Scientist: What is the target, and where does the binder sit?

Colleague: It is an SF4 helicase domain-containing protein from Clavispora lusitaniae. The site spans helices and a neighbouring strand, with a hydrophobic patch bordered by charged side chains. All structures and outcomes here are computed, not measured.

Scientist: The target sequence is: MLLHLSPADGIIPCLLEVFAIIQADYTSGERIVYFNNTTSGALLRAMAESDRAWVEDEKVLKSFEYERVSDLFELAEKLRQGADLVIIERLDRIARESGPESYNRQNEAVAEIMNLLPDDAVFIDDWAYLEEYYSFDE

The starting design, a helical minibinder, is: MASKDRQKALIRMLKWFIRFVFRQASSSSSSSSSSARSLAKEILEELKEIADDYGDDRLKEIVEELLEVLEDDDDDDSIYERFKKILKEFLEDL

A model of the two together, with the target as the first chain:
């Protein structure tokens, strides 16, 4: 499952959809990692506002991890550690460090990230580049 | 969740945060000696802002107490036990 969610109406609705996926498909012993390069405020508010049972299930909740990354290189290194579900907030923002002279290297870095993903991954952004080069599930 | 359940939600988040700190303390693979504590501090600052937005001065004080514990030079296991104690005492007063 590879999803591309638009935060045009706010990131919290996207997070609540991700939380529904966690509730439906994930149990203790699986590793879930959420990545961004901004603050944890929206994630924390979504977790606080969620009625999903997994948020109160210590066994599942302890497998939910948050990682701050500053660029595509760091994201790739963290992805090599492995996960069962990966959520990436604003990959376009993480990629923004790539200057104009690094355009080909940006494409290579994104391709590497896509190859490192587990079977289940969610992107939360409006980056048209991803839709142009990769296929997402409905 | 526009109801009076905001305190319950923040307690849920504090419980997750305490476990996050414990998981970081158990990791020997930290790439920076202080990066995990820096992130934990940022998460607490966000929780403080949420408590402030909810108008819950009591929860805000608990988050501030956790911030003070995090700034001590105690080892990670001691910090985790102090966090659990602070949350337990808060819950007993409810």
């Amino acid at each position: 499952m590879l999803l591309h969610l638009s935060p045009a109406d706010g990131i919290i609705p996207c997070l609540l959809e991700v939380f529904a996926i966690i509730q439906a498909d994930y149990t203790s012993g699986e590793r879930i990692v959420y990545f961004n390069n901004t603050t944890s405020g929206a994630l924390l508010r979504a977790m606080a506002e969620s009625d999903r049972a997994w948020v109160e299930d210590e066994k599942v909740l302890k497998s939910f991890e948050y990682e701050r990354v500053s660029d595509l290189f760091e994201l790739a290194e963290k992805l090599r550690q492995g996960a069962d579900l990966v959520i990436i907030e604003r990959l376009d923002r993480i990629a923004r460090e790539s200057g104009p002279e690094s355009y080909n290297r940006q494409n290579e870095a994104v391709a590497e990230i896509m190859n490192l993903l587990p079977d289940d991954a969610v992107f939360i952004d409006d980056w048209a580049y991803l839709e142009e080069y990769y296929s997402f599930d409905e | 969740m526009a109801s009076k359940d905001r305190q319950k939600a923040l307690i849920r988040m504090l419980k997750w945060f305490i476990r996050f700190v414990f998981r970081q303390a158990s990791s020997s693979s930290s790439s920076s000696s202080s990066s995990a504590r820096s992130l934990a501090k940022e998460i607490l600052e966000e929780l403080k802002e949420i408590a402030d937005d909810y108008g819950d001065d009591r929860l805000k004080e608990i988050v501030e107490e956790l911030l003070e514990v995090l700034e001590d030079d105690d080892d990670d296991d001691s910090i985790y036990e102090r966090f659990k104690k602070i949350l337990k005492e808060f819950l007993e007063d409810l």

Each candidate edits the template, our best binder so far. Is Phe20Ile/Glu42Tyr a help, a hindrance, or neither?

Colleague: A large predicted hindrance. The binder's Phe20 only grazes the target's Tyr66, while its Glu42 forms a salt bridge with the target's Arg68. The candidate has no reliable pose. Tyrosine cannot replace that charge, which may explain it.

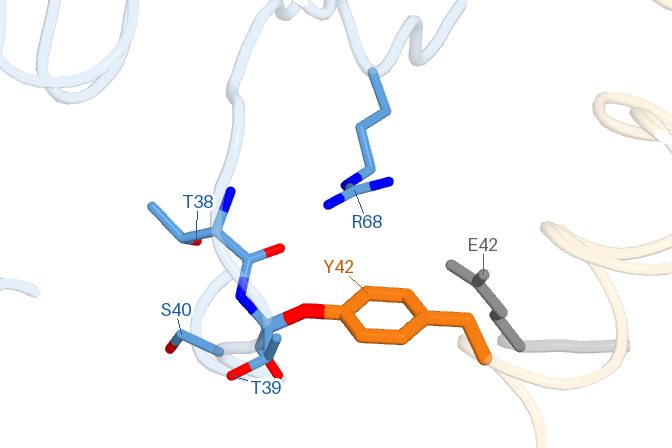
Glu42Tyr near the target's Ser40 and Arg68, with old side chains gray, new ones orange and target residues blue. Dashes in these pictures mark polar contacts in a single prediction; some don't hold up in repeat predictions, and the text doesn't count them.

Scientist: Does Phe20Gln/Gln24Arg/Glu46Asp strengthen, weaken or preserve binding?

Colleague: Strengthens, by this prediction, so it becomes the template. On the first helix, Gln20 rests against the target's Glu65, and Arg24 adds salt bridges to its Glu65 and Glu67. On the second, Glu46 simply lay against the target's Gly41 and Leu44, whereas the shorter Asp46 hydrogen-bonds to Ser40 and the Ser40 and Gly41 backbone. Any of these could contribute.

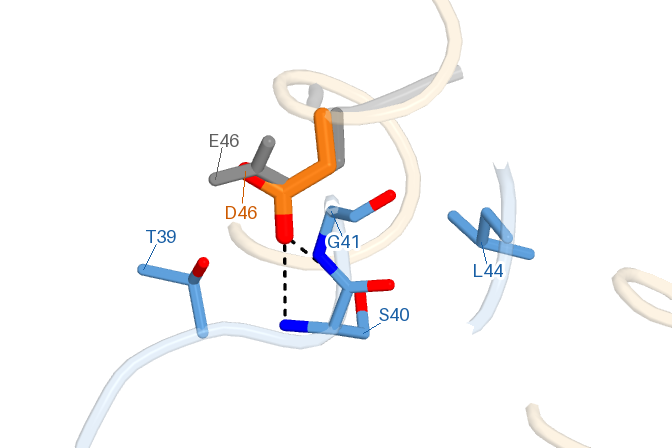
Glu46Asp beside the target's Ser40, Gly41 and Leu44.

Scientist: Choose one label for Met1Lys/Trp16Val: beneficial, detrimental, or neutral.

Colleague: Beneficial in the model, and both carry forward. Residue 1 has no lasting contact either way. Val16 touches the target's Leu61 and Lys62 as tryptophan did, and the binder's Met13 now reaches Leu61. A smaller side chain may let the helix settle, though Arg12 and Arg24 each lose a salt bridge.

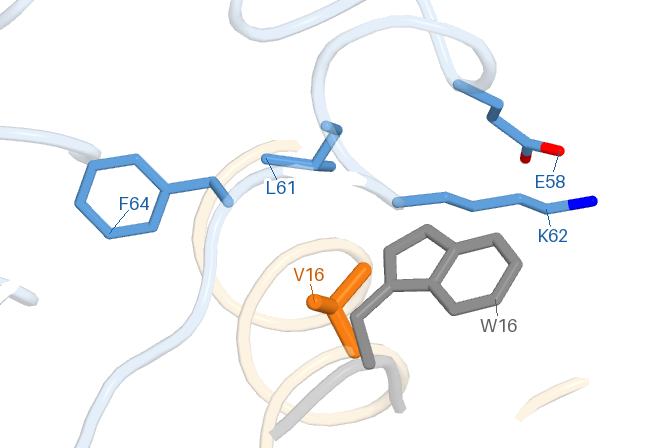
Trp16Val near the target's Leu61, Lys62 and Phe64.

Scientist: What is your verdict on Val21Ile?

Colleague: A predicted help, and we keep it. Neither side chain steadily touches the target, so the effect is probably indirect. The binder's Ile43 gains the target's Tyr66, while its Met13 loses the target's Leu44.

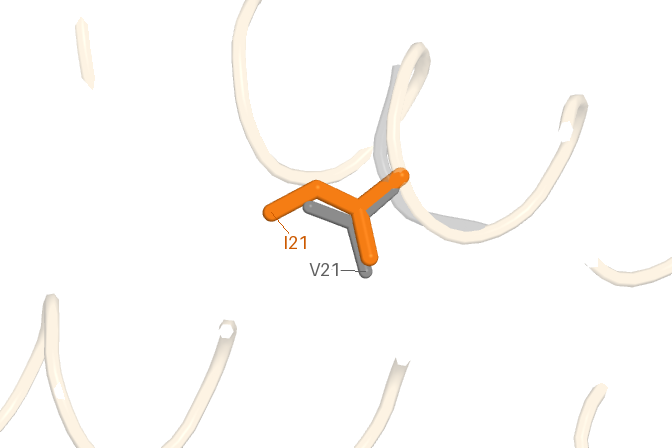
Val21Ile, with no target residue close enough to draw.

Scientist: Your best estimate for Arg24Tyr/Ile43Tyr?

Colleague: Much weaker predicted binding. Arg24 pairs with the target's Glu65 and hydrogen-bonds to its Tyr66 backbone; tyrosine merely brushes Glu65. Tyr43 keeps isoleucine's contact with the target's Tyr66 and adds Ser40, but that apparently cannot offset the lost bonds.

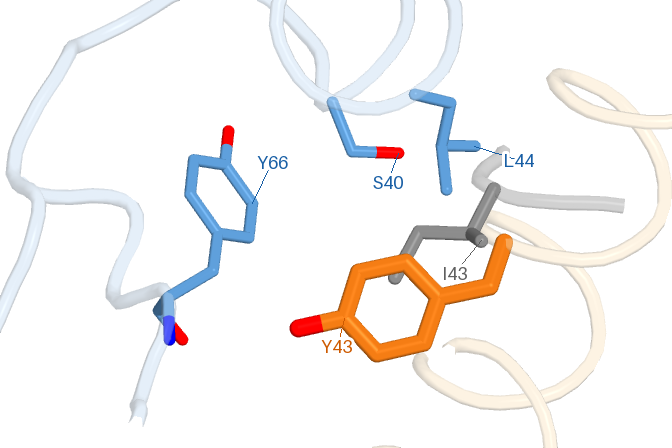
Ile43Tyr near the target's Ser40, Leu44 and Tyr66.

Scientist: Which label fits Arg19Met/Leu39Glu/Ile43Ala/Tyr54His?

Colleague: Strongly detrimental, as modelled, with no dependable pose. Replacing Arg19 removes a like charge near the target's Lys62. However, Leu39, Ile43 and Tyr54 lean on the target's Arg68, Tyr66 and Ala48 respectively, and making them charged or smaller may undermine the second helix's support.

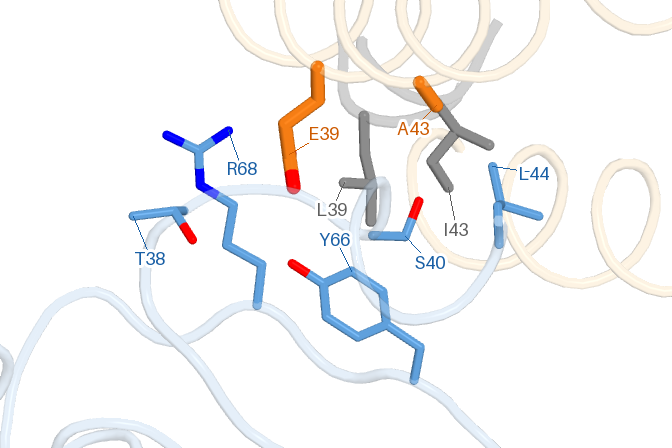
Leu39Glu and Ile43Ala near the target's Tyr66 and Arg68.

Scientist: Does Arg6Gln/Arg19Phe/Val69Ile/Glu89Lys help or hinder?

Colleague: It hinders greatly in the prediction. Gln6 touches the target's Ala48 as arginine did, Phe19 has no steady partner, and positions 69 and 89 stay out of contact. The binder's Gln20 loses a hydrogen bond to the target's Tyr66 backbone, but the contacts hardly explain so large a drop.

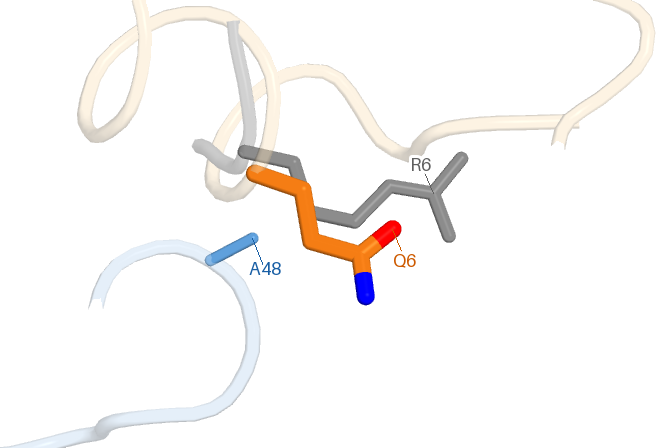
Arg6Gln beside the target's Ala48.

Scientist: Would Asp46Phe strengthen, weaken or preserve binding?

Colleague: Weaken it sharply, by this estimate. The ring lies against the target's Thr39 and Gly41 but cannot make aspartate's hydrogen bonds to Ser40 and the nearby backbone. As this edit comes alone, it suggests that those bonds are worth more here than bulk.

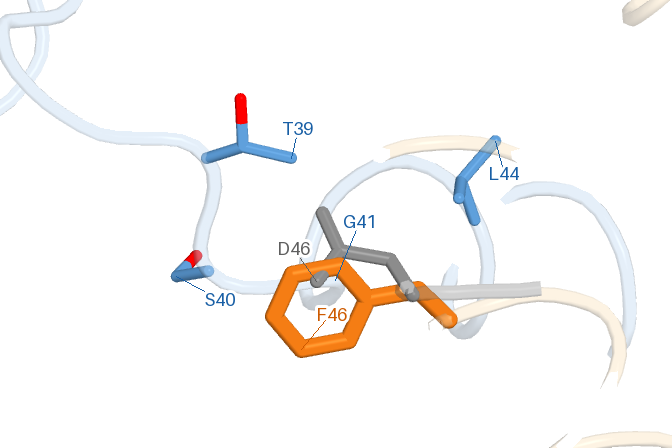
Asp46Phe near the target's Thr39, Ser40 and Gly41.

Scientist: How would you label Arg6Lys/Ser35Lys/Leu39Phe?

Colleague: Beneficial, by prediction, making it the new template. Lys6 keeps the target's Ala48 and adds a salt bridge to its Glu49. Phe39 covers the target's Tyr66 as well as Arg68, both good partners for a flat ring. Position 35 remains unengaged, and the binder's Arg24 regains the target's Glu67.

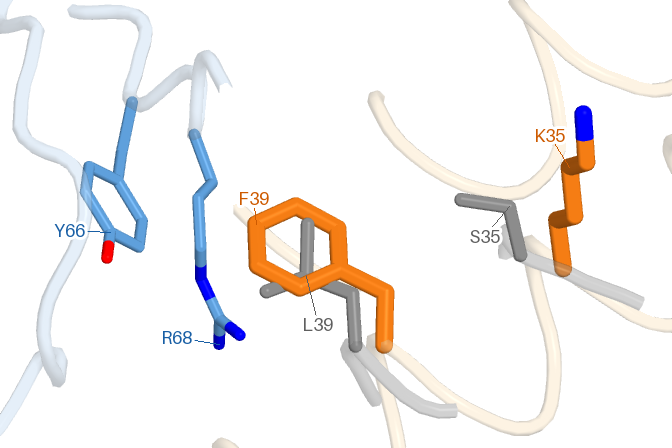
Leu39Phe and Ser35Lys, with the target's Tyr66 and Arg68.

Scientist: And your verdict on Ala9Thr/Met13Leu/Glu42Asp/Asp73Glu?

Colleague: A computed help, and all carry forward. Alanine barely reached the target, but Thr9 meets its Ala48 and hydrogen-bonds to its Glu56. Leu13 trades the target's Phe64 for Leu44, keeping Met47 and Leu61. Asp42 preserves the bridge to the target's Arg68, and position 73 makes no contact. The binder's Lys1 and Arg12 also pair with the target's Glu56, so the credit may be shared.

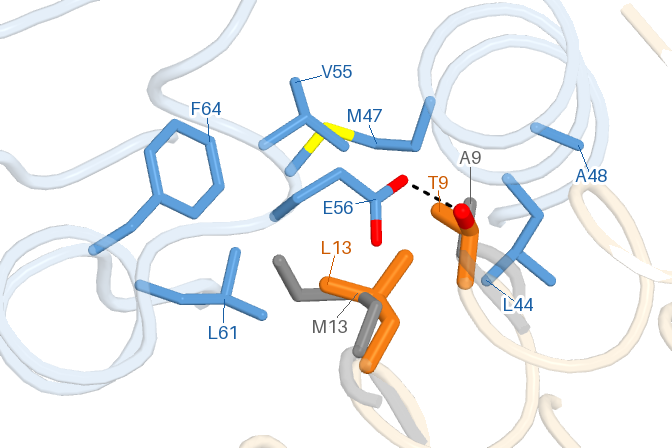
Met13Leu and Ala9Thr near the target's Leu44, Met47, Ala48 and Glu56.

Scientist: What do you expect from Arg12Leu/Ile50Leu/Asp57Lys?

Colleague: Far weaker modelled binding. Leu12 touches the target's Glu56, Glu58 and Leu61, but arginine's salt bridge to Glu56 disappears, as does the one from the binder's Lys1. That acid seems to want a positive partner. Leu50 keeps isoleucine's contacts with the target's Leu44 and Arg45, and position 57 has none.

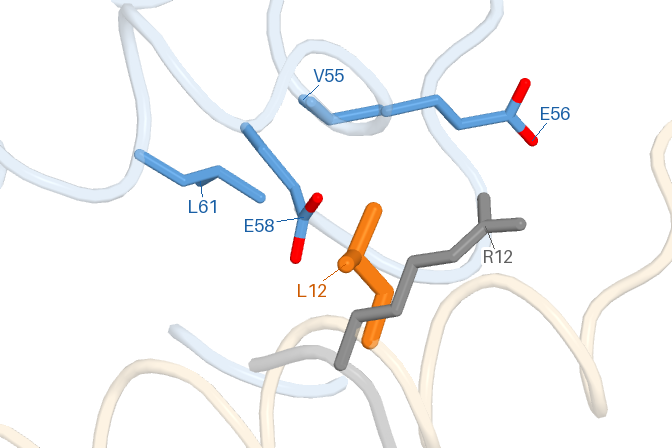
Arg12Leu near the target's Glu56, Glu58 and Leu61.

Scientist: Is Phe39Trp/Glu49Leu/Ile50Leu beneficial, detrimental, or neutral?

Colleague: Detrimental, the model says. Trp39 adds the target's Glu67, position 49 loses a faint touch on the target's Arg45, and Leu50 keeps the same partners. Meanwhile the binder's Ile43 and Leu13 lose the target's Tyr66 and Leu61 respectively. The bigger ring may disturb the packing, though it is not tested alone.

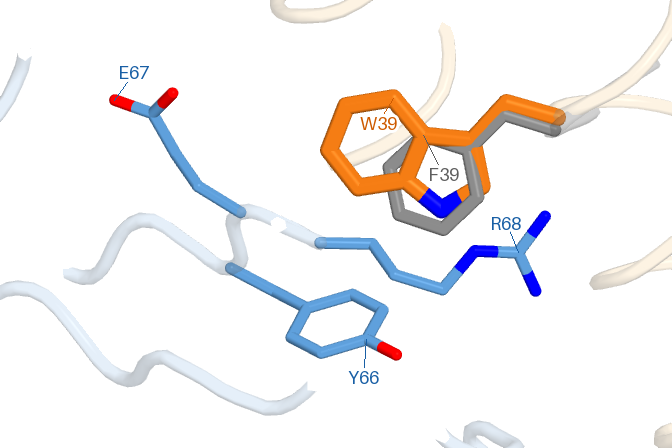
Phe39Trp beside the target's Tyr66, Glu67 and Arg68.

Scientist: Is Leu10Ile/Gln20Met/Glu49Asp/Asp53Ser a help or a hindrance?

Colleague: A major predicted hindrance. Met20 lies along the target's strand but cannot make glutamine's hydrogen bonds to the Phe64 and Tyr66 backbone. Ile10 loses the target's Leu44, Ser53 reduces a salt bridge with its Arg45 to a hydrogen bond, and position 49 still only grazes Arg45. These losses probably add up.

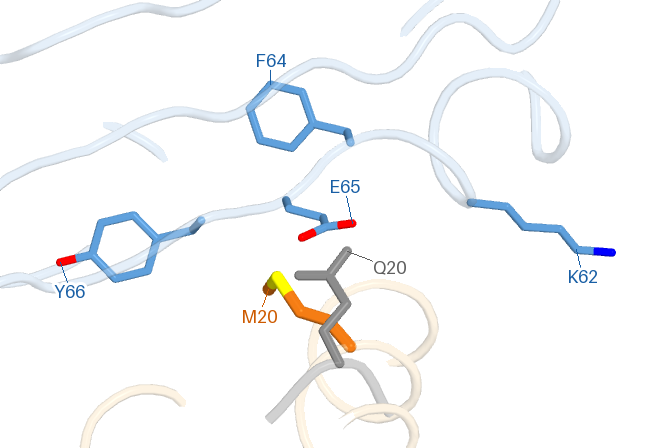
Gln20Met near the target's Phe64, Glu65 and Tyr66.

Scientist: What is your estimate for Gln20Phe/Asp46Tyr/Leu47Gly/Glu49Lys?

Colleague: It weakens predicted binding severely, leaving no credible pose. Rings replace Gln20 and Asp46, which both hydrogen-bond to the target's backbone. Glycine removes the side chain resting on the target's Leu44, and lysine brings a like charge near its Arg45. No single culprit can be picked out.

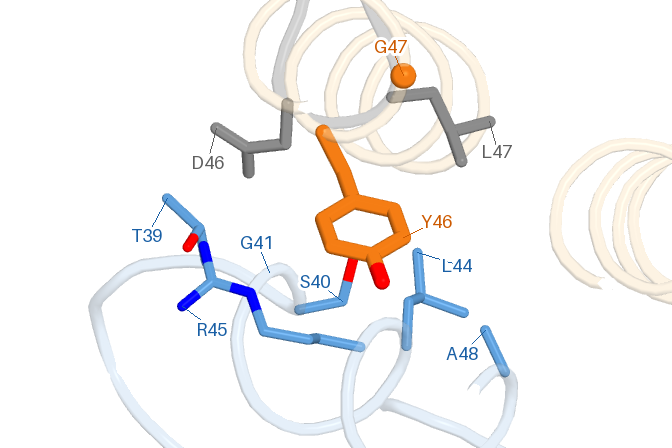
Asp46Tyr and Leu47Gly near the target's Ser40, Gly41 and Leu44.

Scientist: Choose a label for Lys1Tyr/Phe17Arg/Ile50Trp.

Colleague: Highly detrimental in the prediction, and the pose is uncertain. The template's Phe17 nestles against the target's Leu43, Phe64 and Tyr66, probably a poor home for a charge. Tyrosine also gives up Lys1's pairing with the target's Glu56, and tryptophan may crowd its Leu44 and Arg45.

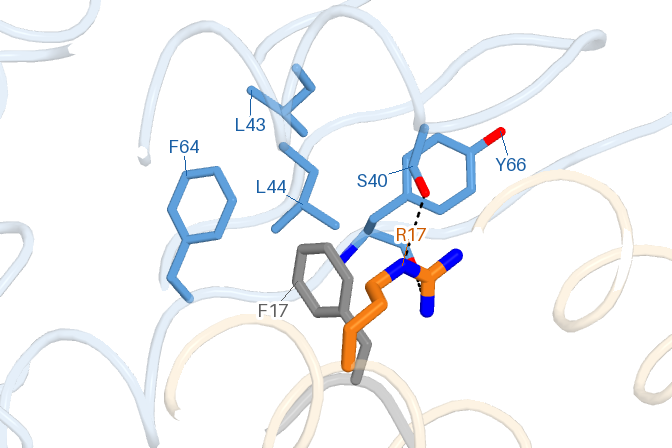
Phe17Arg near the target's Leu43, Phe64 and Tyr66.

Scientist: Your verdict on Lys6Pro/Ile50Leu?

Colleague: A modelled hindrance. Both positions keep their partners, the target's Ala48 for 6 and its Leu44 and Arg45 for 50. The binder's Ser3 gains hydrogen bonds, but its Lys1 loses the target's Glu56 and the Ala48 and Ser50 backbone. Proline may reshape the start of the helix, although every candidate with Leu50 also falls behind.

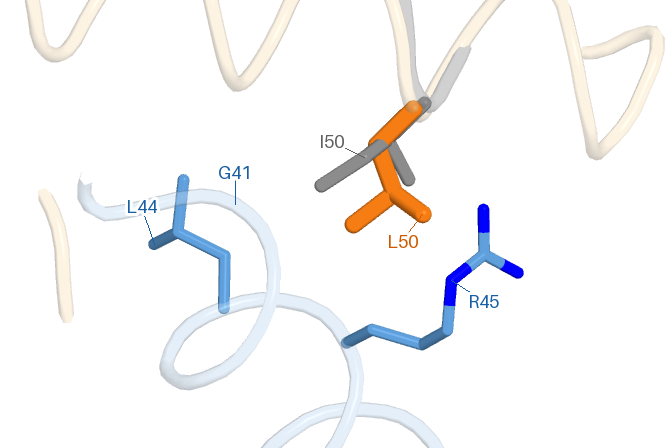
Ile50Leu near the target's Gly41, Leu44 and Arg45.

Scientist: Does Asp46Leu strengthen, weaken or preserve binding?

Colleague: Weakens it greatly, by this prediction. Leucine spreads over the target's Thr39, Ser40, Gly41 and Leu44, yet forfeits the hydrogen bonds to Ser40. As with phenylalanine, broader contact seems a poor exchange for satisfying those polar groups.

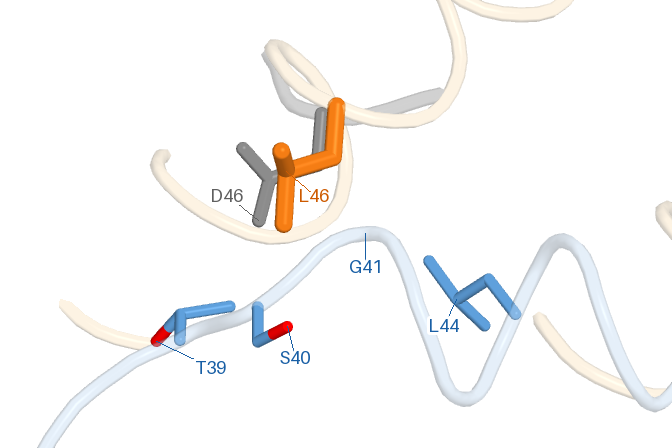
Asp46Leu beside the target's Thr39, Ser40, Gly41 and Leu44.

Scientist: Which label goes to Leu10Met/Arg24Tyr/Asp46Gln?

Colleague: Very detrimental, as computed. Met10 loses the target's Leu44 and scarcely reaches Ala48, while Tyr24 gives up the salt bridges to its Glu65 and Glu67. Gln46, though polar, only touches the target's Gly41. Like the original glutamate, it may be too long to bond as aspartate does.

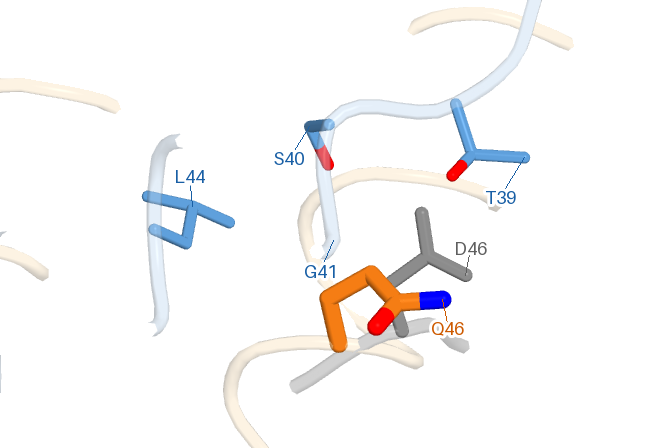
Asp46Gln near the target's Ser40 and Gly41.

Scientist: Would Asp42Val/Asp46Ser/Ile50Tyr help or hinder?

Colleague: Hinder heavily, the model predicts, with no trustworthy pose. Valine cannot pair with the target's Arg68, serine may not reproduce aspartate's bonds to its Ser40, and tyrosine adds bulk beside its Leu44 and Arg45. Their effects cannot be separated.

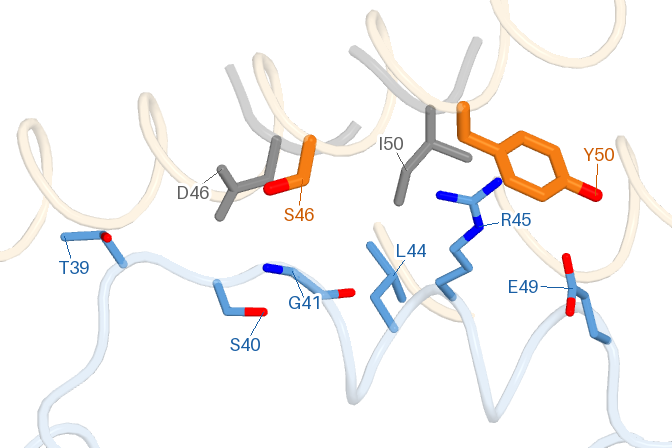
Asp46Ser and Ile50Tyr near the target's Ser40, Leu44 and Arg45.

Scientist: Which design comes out best overall?

Colleague: The template that took in Ala9Thr/Met13Leu/Glu42Asp/Asp73Glu. It is predicted to bind far better than the start, with a confidently modelled interface. Its sequence is: KASKDKQKTLIRLLKVFIRQIFRRASSSSSSSSSKARSFAKDILEDLKEIADDYGDDRLKEIVEELLEVLEDEDDDDSIYERFKKILKEFLEDL

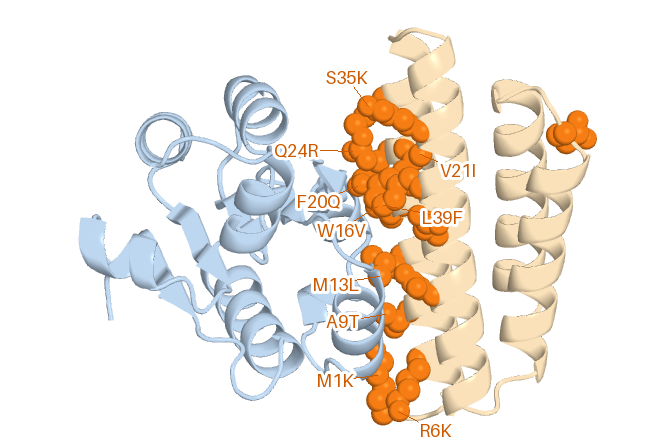
The final complex, with the target pale blue, the binder pale orange and side chains that differ from the start as orange spheres.

Scientist: So what does this target want from a binder?

Colleague: The predictions favor a hydrophobic centre, with the binder's Leu10, Leu13, Val16, Phe17, Leu47 and Ile50 covering the target's patch around Leu44, Met47, Leu61 and Phe64. Beside it, the binder's Phe39 and Ile43 rest on the target's Tyr66.

Around that centre they favor complementary charge: the binder's Lys1 and Arg12 for the target's Glu56, Arg24 for its Glu65 and Glu67, and acids at 42 and 53 for its Arg68 and Arg45. They also favor hydrogen bonds to the target's backbone, from Gln20 to the strand and from Asp46 to Ser40.

The clearest thing to avoid is a hydrophobic residue at binder position 46. On evidence from combined edits, the predictions also disfavor removing those salt bridges, burying a charge at 17, or replacing Ile50 with leucine or a large ring.